# Substitutions in an antibody Fv designed against YqjI

The target is the transcriptional regulator YqjI from Eubacteriales, or possibly one domain of it: MANRNLYRIEMLILKVLEEDDCYGYQLTQTIKEKTGGQIVLKEGTLYPVLYRLLDQGFITDRKELVGRRQTRVYYHLEPAGKEHLDKLIEDYYGLVDAIQCILGSR

The starting antibody Fv is: VH: QVQLVQSGAEVKKPGSSVKVSCKASGGTISEYGISWVRQAPGQGLEWMGGIFPIFDSTNYAQKFQGRVTITADESTSTAYMELSSLRSEDTAVYYCARQDAELGVPTGFDIWGQGTMVTVSS VL: DIQMTQSPSTLSASVGDRVTITCRASQSILSMVAWYQQKPGKAPKLLIYKASSLQSGVPSRFSGSGSGTEFTLTISSLQPDDFATYYCQQYFSYPYTFGGGTKVEIK

Backbone model:
């Protein structure tokens, strides 16, 4: 998968988790809804990013029984993840501002 | 427990197509990935492609792109793999296999079908 | 495509031996690796996922380790039921790929 977006996918994931713990498909749905369908994360992109965030200690997971004997894993933003999120946001707007220097005012 | 039950063995001529079914017994396929993996006699395992219905995602190995079609019917909990333009080197056992993501991290293939032997000969 | 290089291709061992099988990925795959056991005429059986997580129902003599590019499957004390072919597999990115297999044979 060749992703050349101006934004880091983990920024979107961490931002959603800042508001509520979510399971994987819920993250995809939330991002899709909030972006009006512009950004849809599929499993092949979503889960490697979640693996990395877990490994880095930026999020944790927990198993929950949902309904009758169905288990889902919810992700939770940790304090280190919040710090990382804040830096990702800063970097994103810094890039936008830099590019705007060429493109000019709208 | 969930079992994956595949359609029976097939003997095919070169140039024809085969469609193998994979039914999830005792469960559903909508929240899982279903992949197709083949194994030629005496050879290793080869991933052909897979489908993740809840994500509306279908992916194929480049080697099979254009010859393989993988679909799922959520109402019958059945996945299908169709391979066209068959050649003798397509003789293999074809497995369907489930990938669970509900445990919060995609696993490998935790449930496998029994396999479907497809023999391609004149 | 991510290559999974598995070694050795064949391994002769006796009951009770400690058996180690290795798998190298051509790029980092984090911990997104699984190990399978396959006996003749049977479908593969998942042993280990996430590099080191033991699948339910698998004996504790099986263990996995590694991250990034190098991974190991270990059988601490080989039993008669363990003579089989073993495969590693990455599920980090499409296309998913398997190692070439390691046949564990009786010495």

The site centers on a helical stretch of the target from Glu43 to Asp55, flanked by Lys42, a helix carrying Tyr25, and strands carrying Lys63 and Gln70 to Val73. Numbering runs sequentially along each chain. All structures and outcomes here come from computation, not experiment. Each mutant is built on the current lead, the best design so far, and compared with it.

## Heavy-chain Leu103Thr

Leu103, in CDR-H3, packs against the target's Thr71. Is threonine better, worse or a tie?

Better, by prediction, and it becomes the current lead. Thr103 only grazes the target's Thr71, Arg72 and Val73, and heavy-chain Gly104 loses a backbone hydrogen bond to the target's Tyr75. The contacts do not explain the gain.

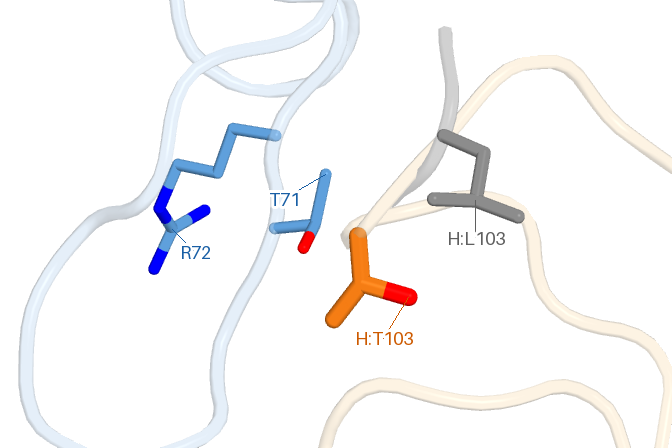
Heavy-chain Leu103Thr near target Thr71 and Arg72, with the old binder laid onto the new pose, the old side chain gray, the new orange and the target's residues blue. Throughout, dashed lines are the polar contacts of just the one model drawn; a bond that most other predictions lack is treated as absent in the text.

## Heavy-chain Ala101Pro

In the current lead, Ala101 of CDR-H3 has no steady target contact. Where should proline rank?

Level with the lead in predicted binding, so it is not kept. Pro101 makes no steady contact either, and the loop apparently tolerates its ring.

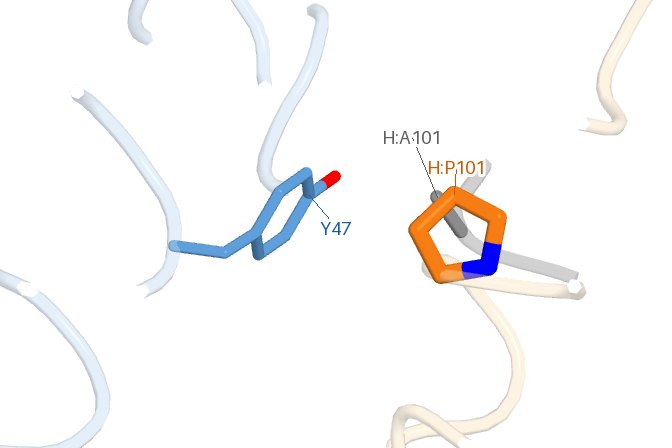
Heavy-chain Ala101Pro beside target Tyr47.

## Light-chain Val33Leu and Ser93Ile

Neither Val33 in CDR-L1 nor Ser93 in CDR-L3 steadily touches the target. Is binding tighter or looser with both replaced?

Tighter, the model predicts, and both are carried forward. Leu33 makes no steady contact, but Ile93 packs on the target's Pro48. Among other shifts, light-chain Leu30 reaches target Asp55 and heavy-chain Asn59 hydrogen-bonds to target Glu43. Covering the nonpolar proline ring plausibly helps, though neither substitution is tested alone.

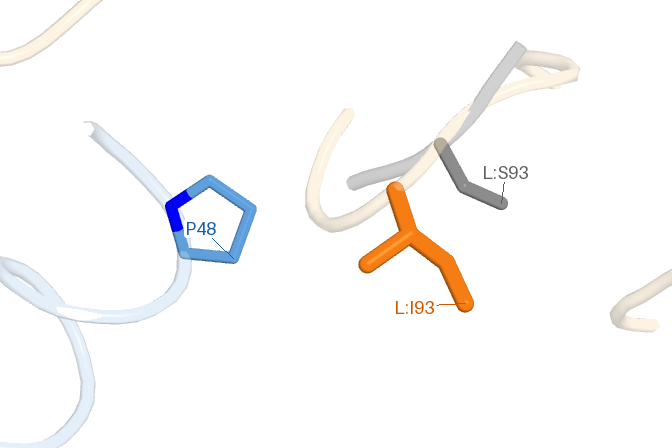
Light-chain Ser93Ile beside target Pro48.

## Heavy-chain Ala101Pro and light-chain Tyr96Phe

Ala101 now brushes the target's Tyr47, while Tyr96 in CDR-L3 has no steady contact. Would you agree that this mutant binds better?

The prediction agrees, and it becomes the current lead. Pro101 packs on target Tyr47, while Phe96 makes no steady contact. Proline alone tied earlier, so the gain may depend on Phe96 or on the light-chain substitutions adopted since.

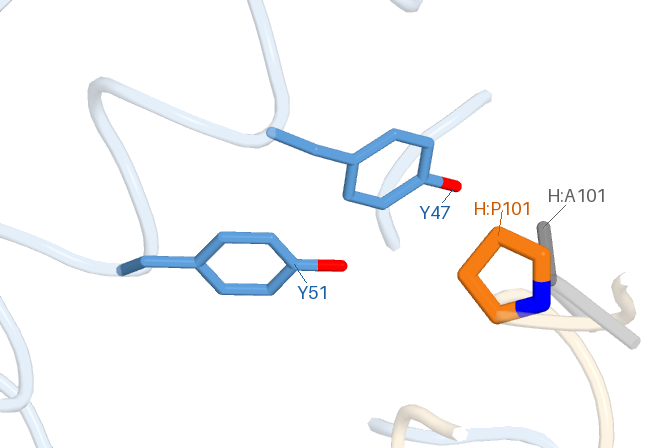
Heavy-chain Ala101Pro with target Tyr47 and Tyr51.

## Heavy-chain Ser57Arg and Pro106Leu

Ser57, in CDR-H2, packs on the target's Lys42 and hydrogen-bonds to its Glu43. Pro106, in CDR-H3, rests on target Tyr51. Better, worse or a tie?

Far worse, as computed, and the lead stands. The mutant cannot be placed on the target with confidence, so its contacts are unknown. Arginine may crowd the serine's space, or losing proline may loosen the loop.

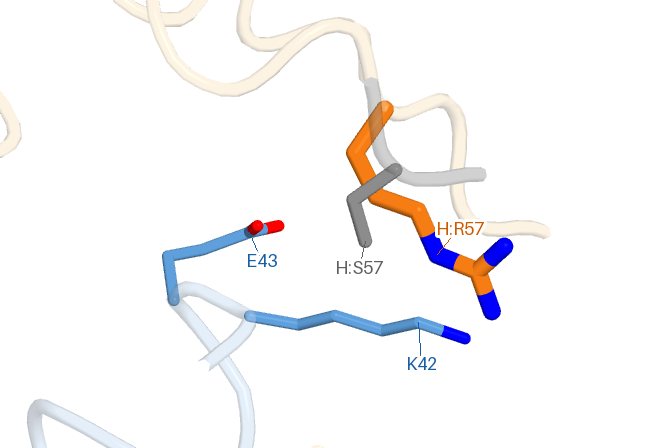
Heavy-chain Ser57Arg with target Lys42 and Glu43.

## Heavy-chain Gly104Phe and light-chain Leu30Arg

Gly104, in CDR-H3, skims the target's Lys63 and Val73. Leu30, in CDR-L1, lies against its Tyr51, Arg52 and Asp55. Does this mutant rank above or below the lead?

Far below in predicted binding, so it is dropped. Phe104 packs on target Tyr23 and forms a backbone hydrogen bond to target Tyr47, while heavy-chain Pro101 loses its packing there. Arg30 makes a salt bridge with target Asp55 but leaves target Arg52. The new contacts seem not to repay the disturbed packing.

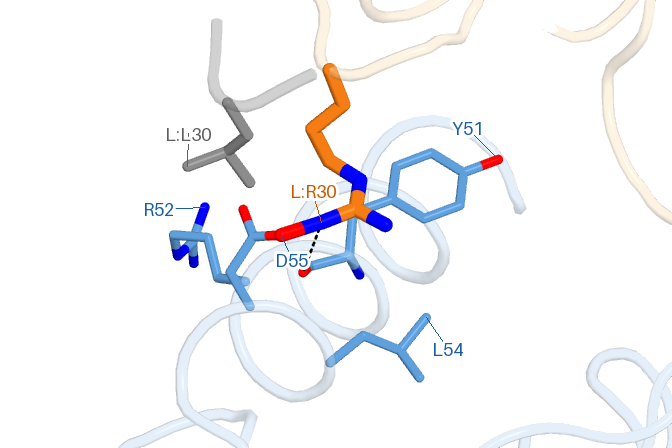
Light-chain Leu30Arg with target Tyr51, Arg52, Leu54 and Asp55.

## Heavy-chain Phe55Arg and Ser57Asn

Phe55, in CDR-H2, nestles among the target's Tyr25, Thr28, Lys42, Glu43, Leu46 and Tyr47, with Ser57 alongside at target Lys42 and Glu43. Tighter or looser?

Much looser, by prediction, and neither is kept. Asn57 retains the hydrogen bond to target Glu43, but Arg55 packs only on target Tyr25, and heavy-chain Asp56 loses its backbone hydrogen bond to target Lys42. A flexible, charged side chain probably fills this hollow poorly.

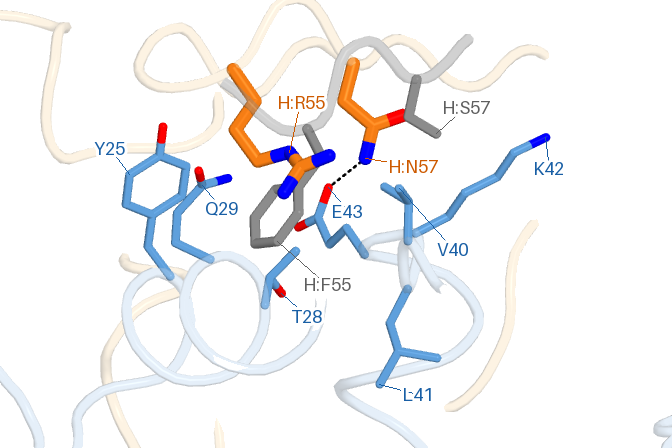
Heavy-chain Phe55Arg and Ser57Asn with target Tyr25, Thr28, Lys42 and Glu43.

## Heavy-chain Pro101Glu and light-chain Leu30Phe

Pro101 sits on the target's Tyr47, and Leu30 spans its Tyr51, Arg52 and Asp55. Is it fair to call this mutant a better binder?

No, it is predicted to bind far worse, and the lead stays. Glu101 still packs on target Tyr47, but Phe30 loses target Tyr51. Heavy-chain Glu31 and Glu102 also lose their respective bonds to target Arg72 and Val73, suggesting that one or both substitutions unsettle the fit along the strand.

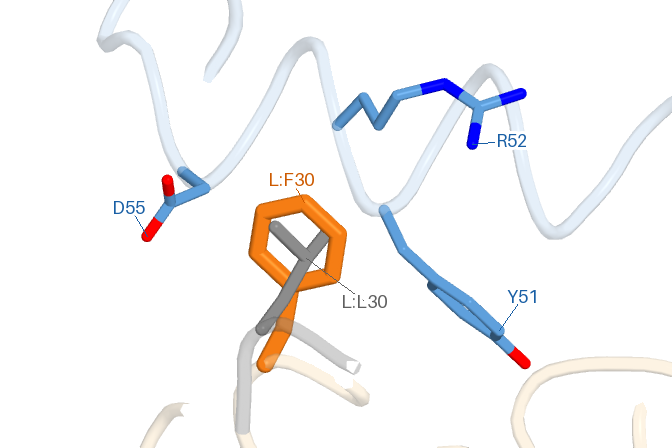
Light-chain Leu30Phe with target Tyr51, Arg52 and Asp55.

## Heavy-chain Gln99Phe and Val105Thr

In CDR-H3, Gln99 has no steady contact and Val105 just reaches the target's Val73. Better, worse or a tie?

A predicted tie, leaving the lead unchanged. Phe99 grazes target Tyr51, and Thr105 grazes target Lys63 and Val73. Such marginal contacts probably count for little.

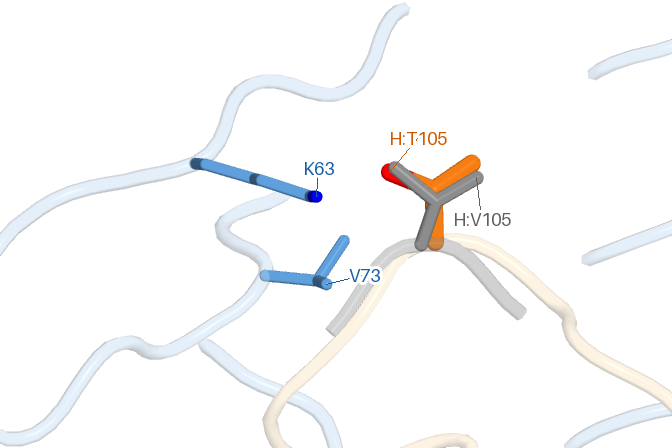
Heavy-chain Val105Thr with target Lys63 and Val73.

## Heavy-chain Gly104Phe and light-chain Tyr91Gly

Gly104 lightly touches the target's Lys63 and Val73, as Tyr91 in CDR-L3 does its Tyr51. Where does this pair rank?

Level with the lead in the model, and it is not adopted. Phe104 now packs on target Lys63, and Gly91 stays marginal. Heavy-chain Pro106 gains a backbone hydrogen bond to target Tyr51, while heavy-chain Thr103 loses one to target Thr71. Phe104's tolerance here casts suspicion on light-chain Arg30 in the earlier pairing, although Gly91 might be making room for the ring.

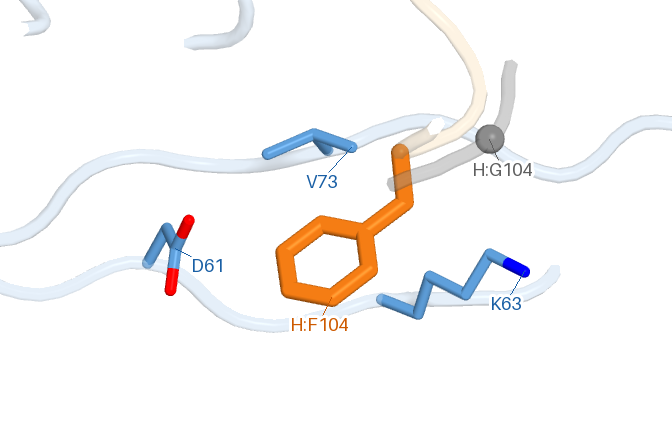
Heavy-chain Gly104Phe with target Asp61, Lys63 and Val73.

## Heavy-chain Glu31Asp and Ser57Asp

Glu31, in CDR-H1, hydrogen-bonds to the target's Gln70 and forms a salt bridge with its Arg72. Ser57 hydrogen-bonds to target Glu43. Tighter or looser?

Looser is the prediction, so the lead holds. Asp31 loses steady contact, presumably because it is too short. Asp57 hydrogen-bonds to the backbone of target Glu43 and Gly44, but brings negative charge close to that glutamate, which loses its bond to heavy-chain Asn59. Either substitution could be costly.

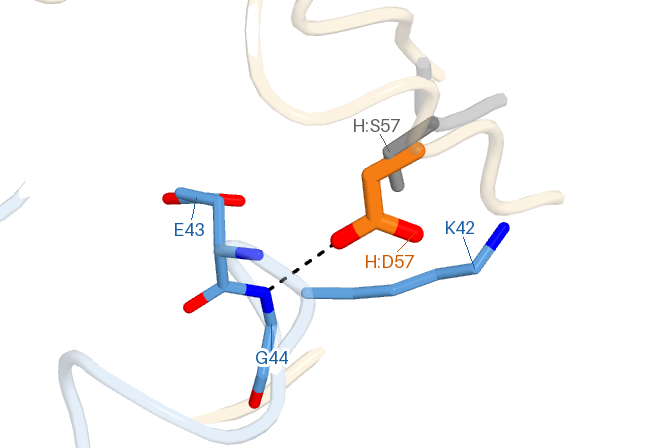
Heavy-chain Ser57Asp with target Lys42, Glu43 and Gly44.

## Heavy-chain Ile54Leu and Glu102Tyr

Ile54, in CDR-H2, packs on the target's Tyr25. Glu102, in CDR-H3, packs on target Gly24 and Tyr25, hydrogen-bonds to Tyr47 and the Tyr25 backbone, forms a salt bridge with Arg72, and pairs backbones with Val73. Would you agree that this mutant binds better?

The model disagrees, ranking it worse, and it is set aside. Leu54 keeps its packing, but Tyr102 makes only glancing contacts, and heavy-chain Glu31 also loses its salt bridge. A bulky, neutral ring probably cannot replace the carboxylate's polar network.

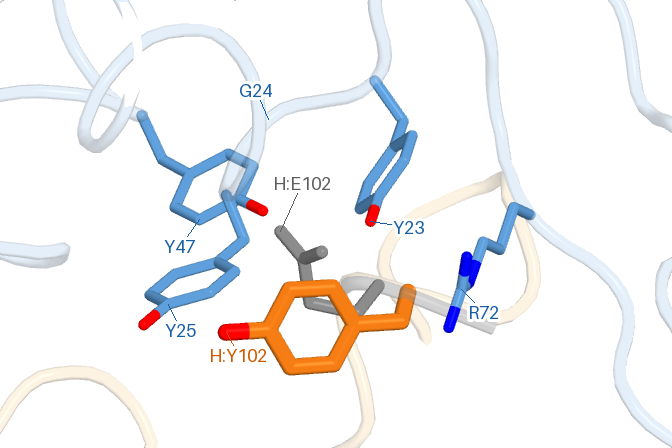
Heavy-chain Glu102Tyr with target Tyr23, Gly24, Tyr25, Tyr47 and Arg72.

## Heavy-chain Phe55Val and Pro101Met

Phe55 occupies the hollow between the target's Tyr25 and Leu46, and Pro101 lies on its Tyr47. Better, worse or a tie?

Far worse in the prediction, and neither is retained. Met101 packs on target Glu43 as well as Tyr47, but Val55, like arginine before it, keeps only target Tyr25. Being nonpolar seems insufficient here without the ring's size and shape.

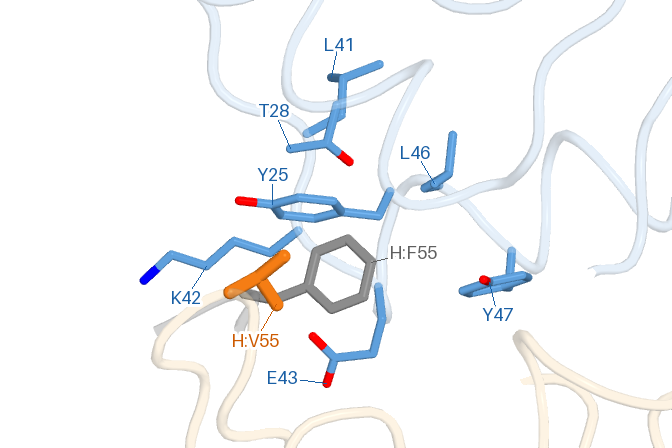
Heavy-chain Phe55Val with target Tyr25, Thr28, Lys42, Glu43, Leu46 and Tyr47.

## Heavy-chain Ile54Val and light-chain Phe92Ser

Ile54 touches the target's Tyr25, while Phe92 in CDR-L3 covers its Pro48, Tyr51 and Arg52. Above the lead or below?

Far below, as modelled, so the lead remains. Val54 still packs on target Tyr25, but Ser92 hardly reaches target Pro48. Light-chain Met32 and Lys50 gain packing on this helix, yet the loss of the aromatic cover is the likelier influence.

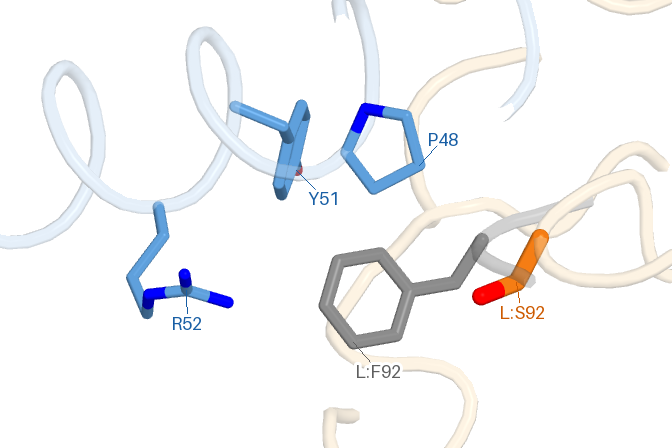
Light-chain Phe92Ser with target Pro48, Tyr51 and Arg52.

## Heavy-chain Phe52Met and light-chain Tyr94Phe

Phe52, in CDR-H2, packs on the target's Glu43. Tyr94, in CDR-L3, hydrogen-bonds to that glutamate and packs on it and on target Gly44. Tighter or looser?

Predicted binding is much looser, and the pair is discarded. Both new residues keep their packing, but Phe94 has no hydroxyl for the hydrogen bond. Depriving a partly covered carboxylate of a donor may be expensive, though Met52 could share the blame.

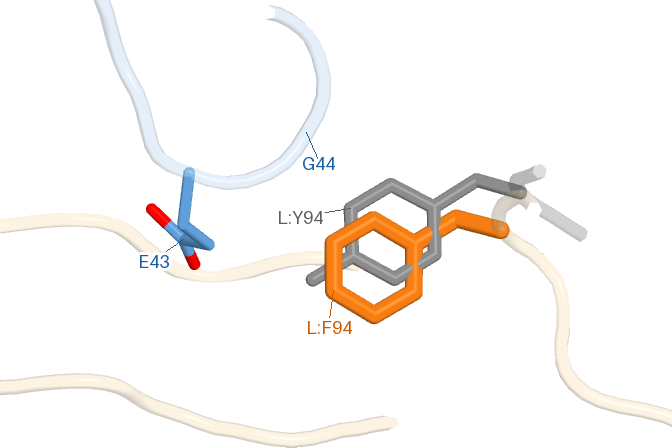
Light-chain Tyr94Phe with target Glu43 and Gly44.

## Heavy-chain Glu102Lys

Glu102 links the target's Gly24, Tyr25 and Tyr47 with its Arg72 and Val73. Does lysine make a better binder?

No, it is expected to bind worse, and glutamate stays. Lys102 keeps the backbone pairing with target Val73 and packs on target Arg72, but the salt bridge and side-chain hydrogen bonds disappear. Together with the tyrosine mutant, this suggests a need for a negatively charged hydrogen-bond acceptor.

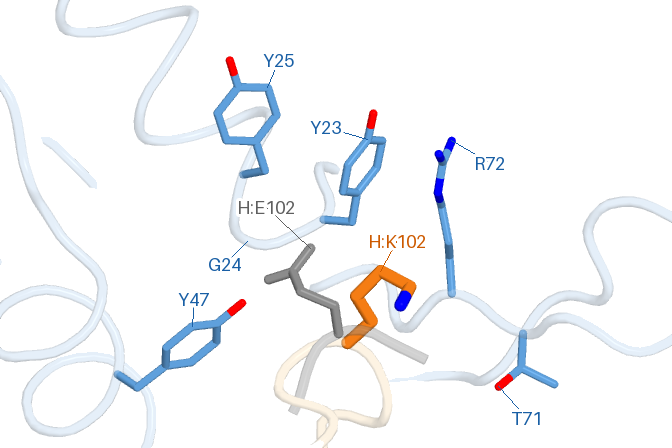
Heavy-chain Glu102Lys with target Tyr23, Gly24, Tyr25, Tyr47, Thr71 and Arg72.

## Heavy-chain Val105Thr

Val105 makes only faint contact with the target's Val73. Is threonine on its own better, worse or a tie?

A tie, by computation, so valine remains. Thr105 brushes target Lys63, and heavy-chain Thr103 loses its backbone hydrogen bond to target Thr71 without evident cost. This peripheral position seems to accept either similarly shaped residue.

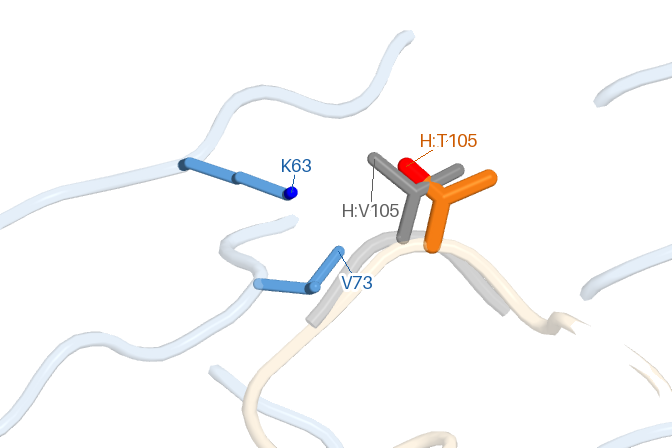
Heavy-chain Val105Thr with target Lys63 and Val73.

## Heavy-chain Phe52Asn and Ser57Tyr

Phe52 packs on the target's Glu43, while Ser57 hydrogen-bonds to it and packs on target Lys42. How does this mutant rank?

Far below the lead in predicted binding, and it is not kept. Asn52 gains a hydrogen bond to target Glu43, but Tyr57 only packs there. Heavy-chain Phe55 and Asp56 lose their contacts with target Lys42, and CDR-H3 shifts along the strands. Rearranging bulk in CDR-H2 probably spoils its seating.

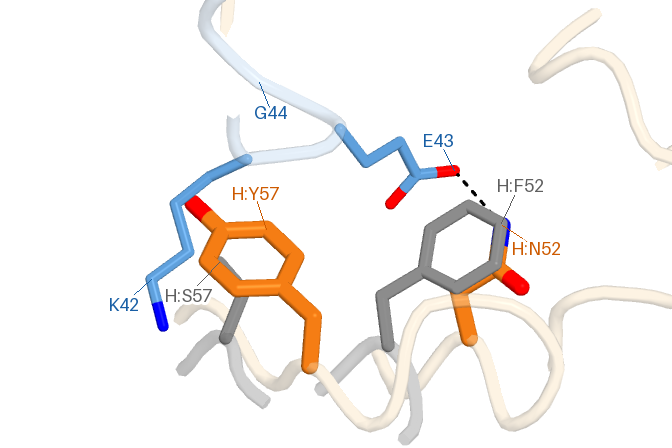
Heavy-chain Phe52Asn and Ser57Tyr with target Lys42, Glu43 and Gly44.

## The final design and what YqjI wants

The best design carries heavy-chain Ala101Pro and Leu103Thr with light-chain Val33Leu, Ser93Ile and Tyr96Phe. It is predicted to bind far better than the start, with a confidently modelled interface.

Its sequence is: VH: QVQLVQSGAEVKKPGSSVKVSCKASGGTISEYGISWVRQAPGQGLEWMGGIFPIFDSTNYAQKFQGRVTITADESTSTAYMELSSLRSEDTAVYYCARQDPETGVPTGFDIWGQGTMVTVSS VL: DIQMTQSPSTLSASVGDRVTITCRASQSILSMLAWYQQKPGKAPKLLIYKASSLQSGVPSRFSGSGSGTEFTLTISSLQPDDFATYYCQQYFIYPFTFGGGTKVEIK

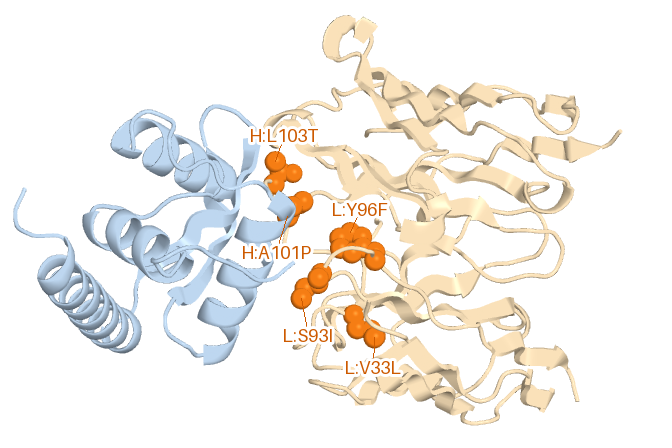
The final complex, with the target pale blue, the binder pale orange and side chains that differ from the start as orange spheres.

The predictions favor a large aromatic ring at heavy-chain 55, filling the target's hollow by Tyr25, Leu46 and Tyr47. Along the target's helix from Tyr47 to Asp55, they favor nonpolar cover from heavy-chain Pro101 and Pro106 and light-chain Leu30, Phe92 and Ile93. Around target Glu43, they favor packing from heavy-chain Phe52 and neutral hydrogen-bond donors: heavy-chain Ser57 and Asn59 and light-chain Tyr94. Target Arg72 is best met by glutamates at heavy-chain 31 and 102, and threonine is preferred to leucine at heavy-chain 103.

Most of these preferences are inferred from paired substitutions. With that caution, the predictions argue against shrinking the aromatic contacts, placing bulk or charge at heavy-chain 57, removing the light-chain Tyr94 hydroxyl, and shortening, neutralizing or reversing the acidic side chains that face target Arg72.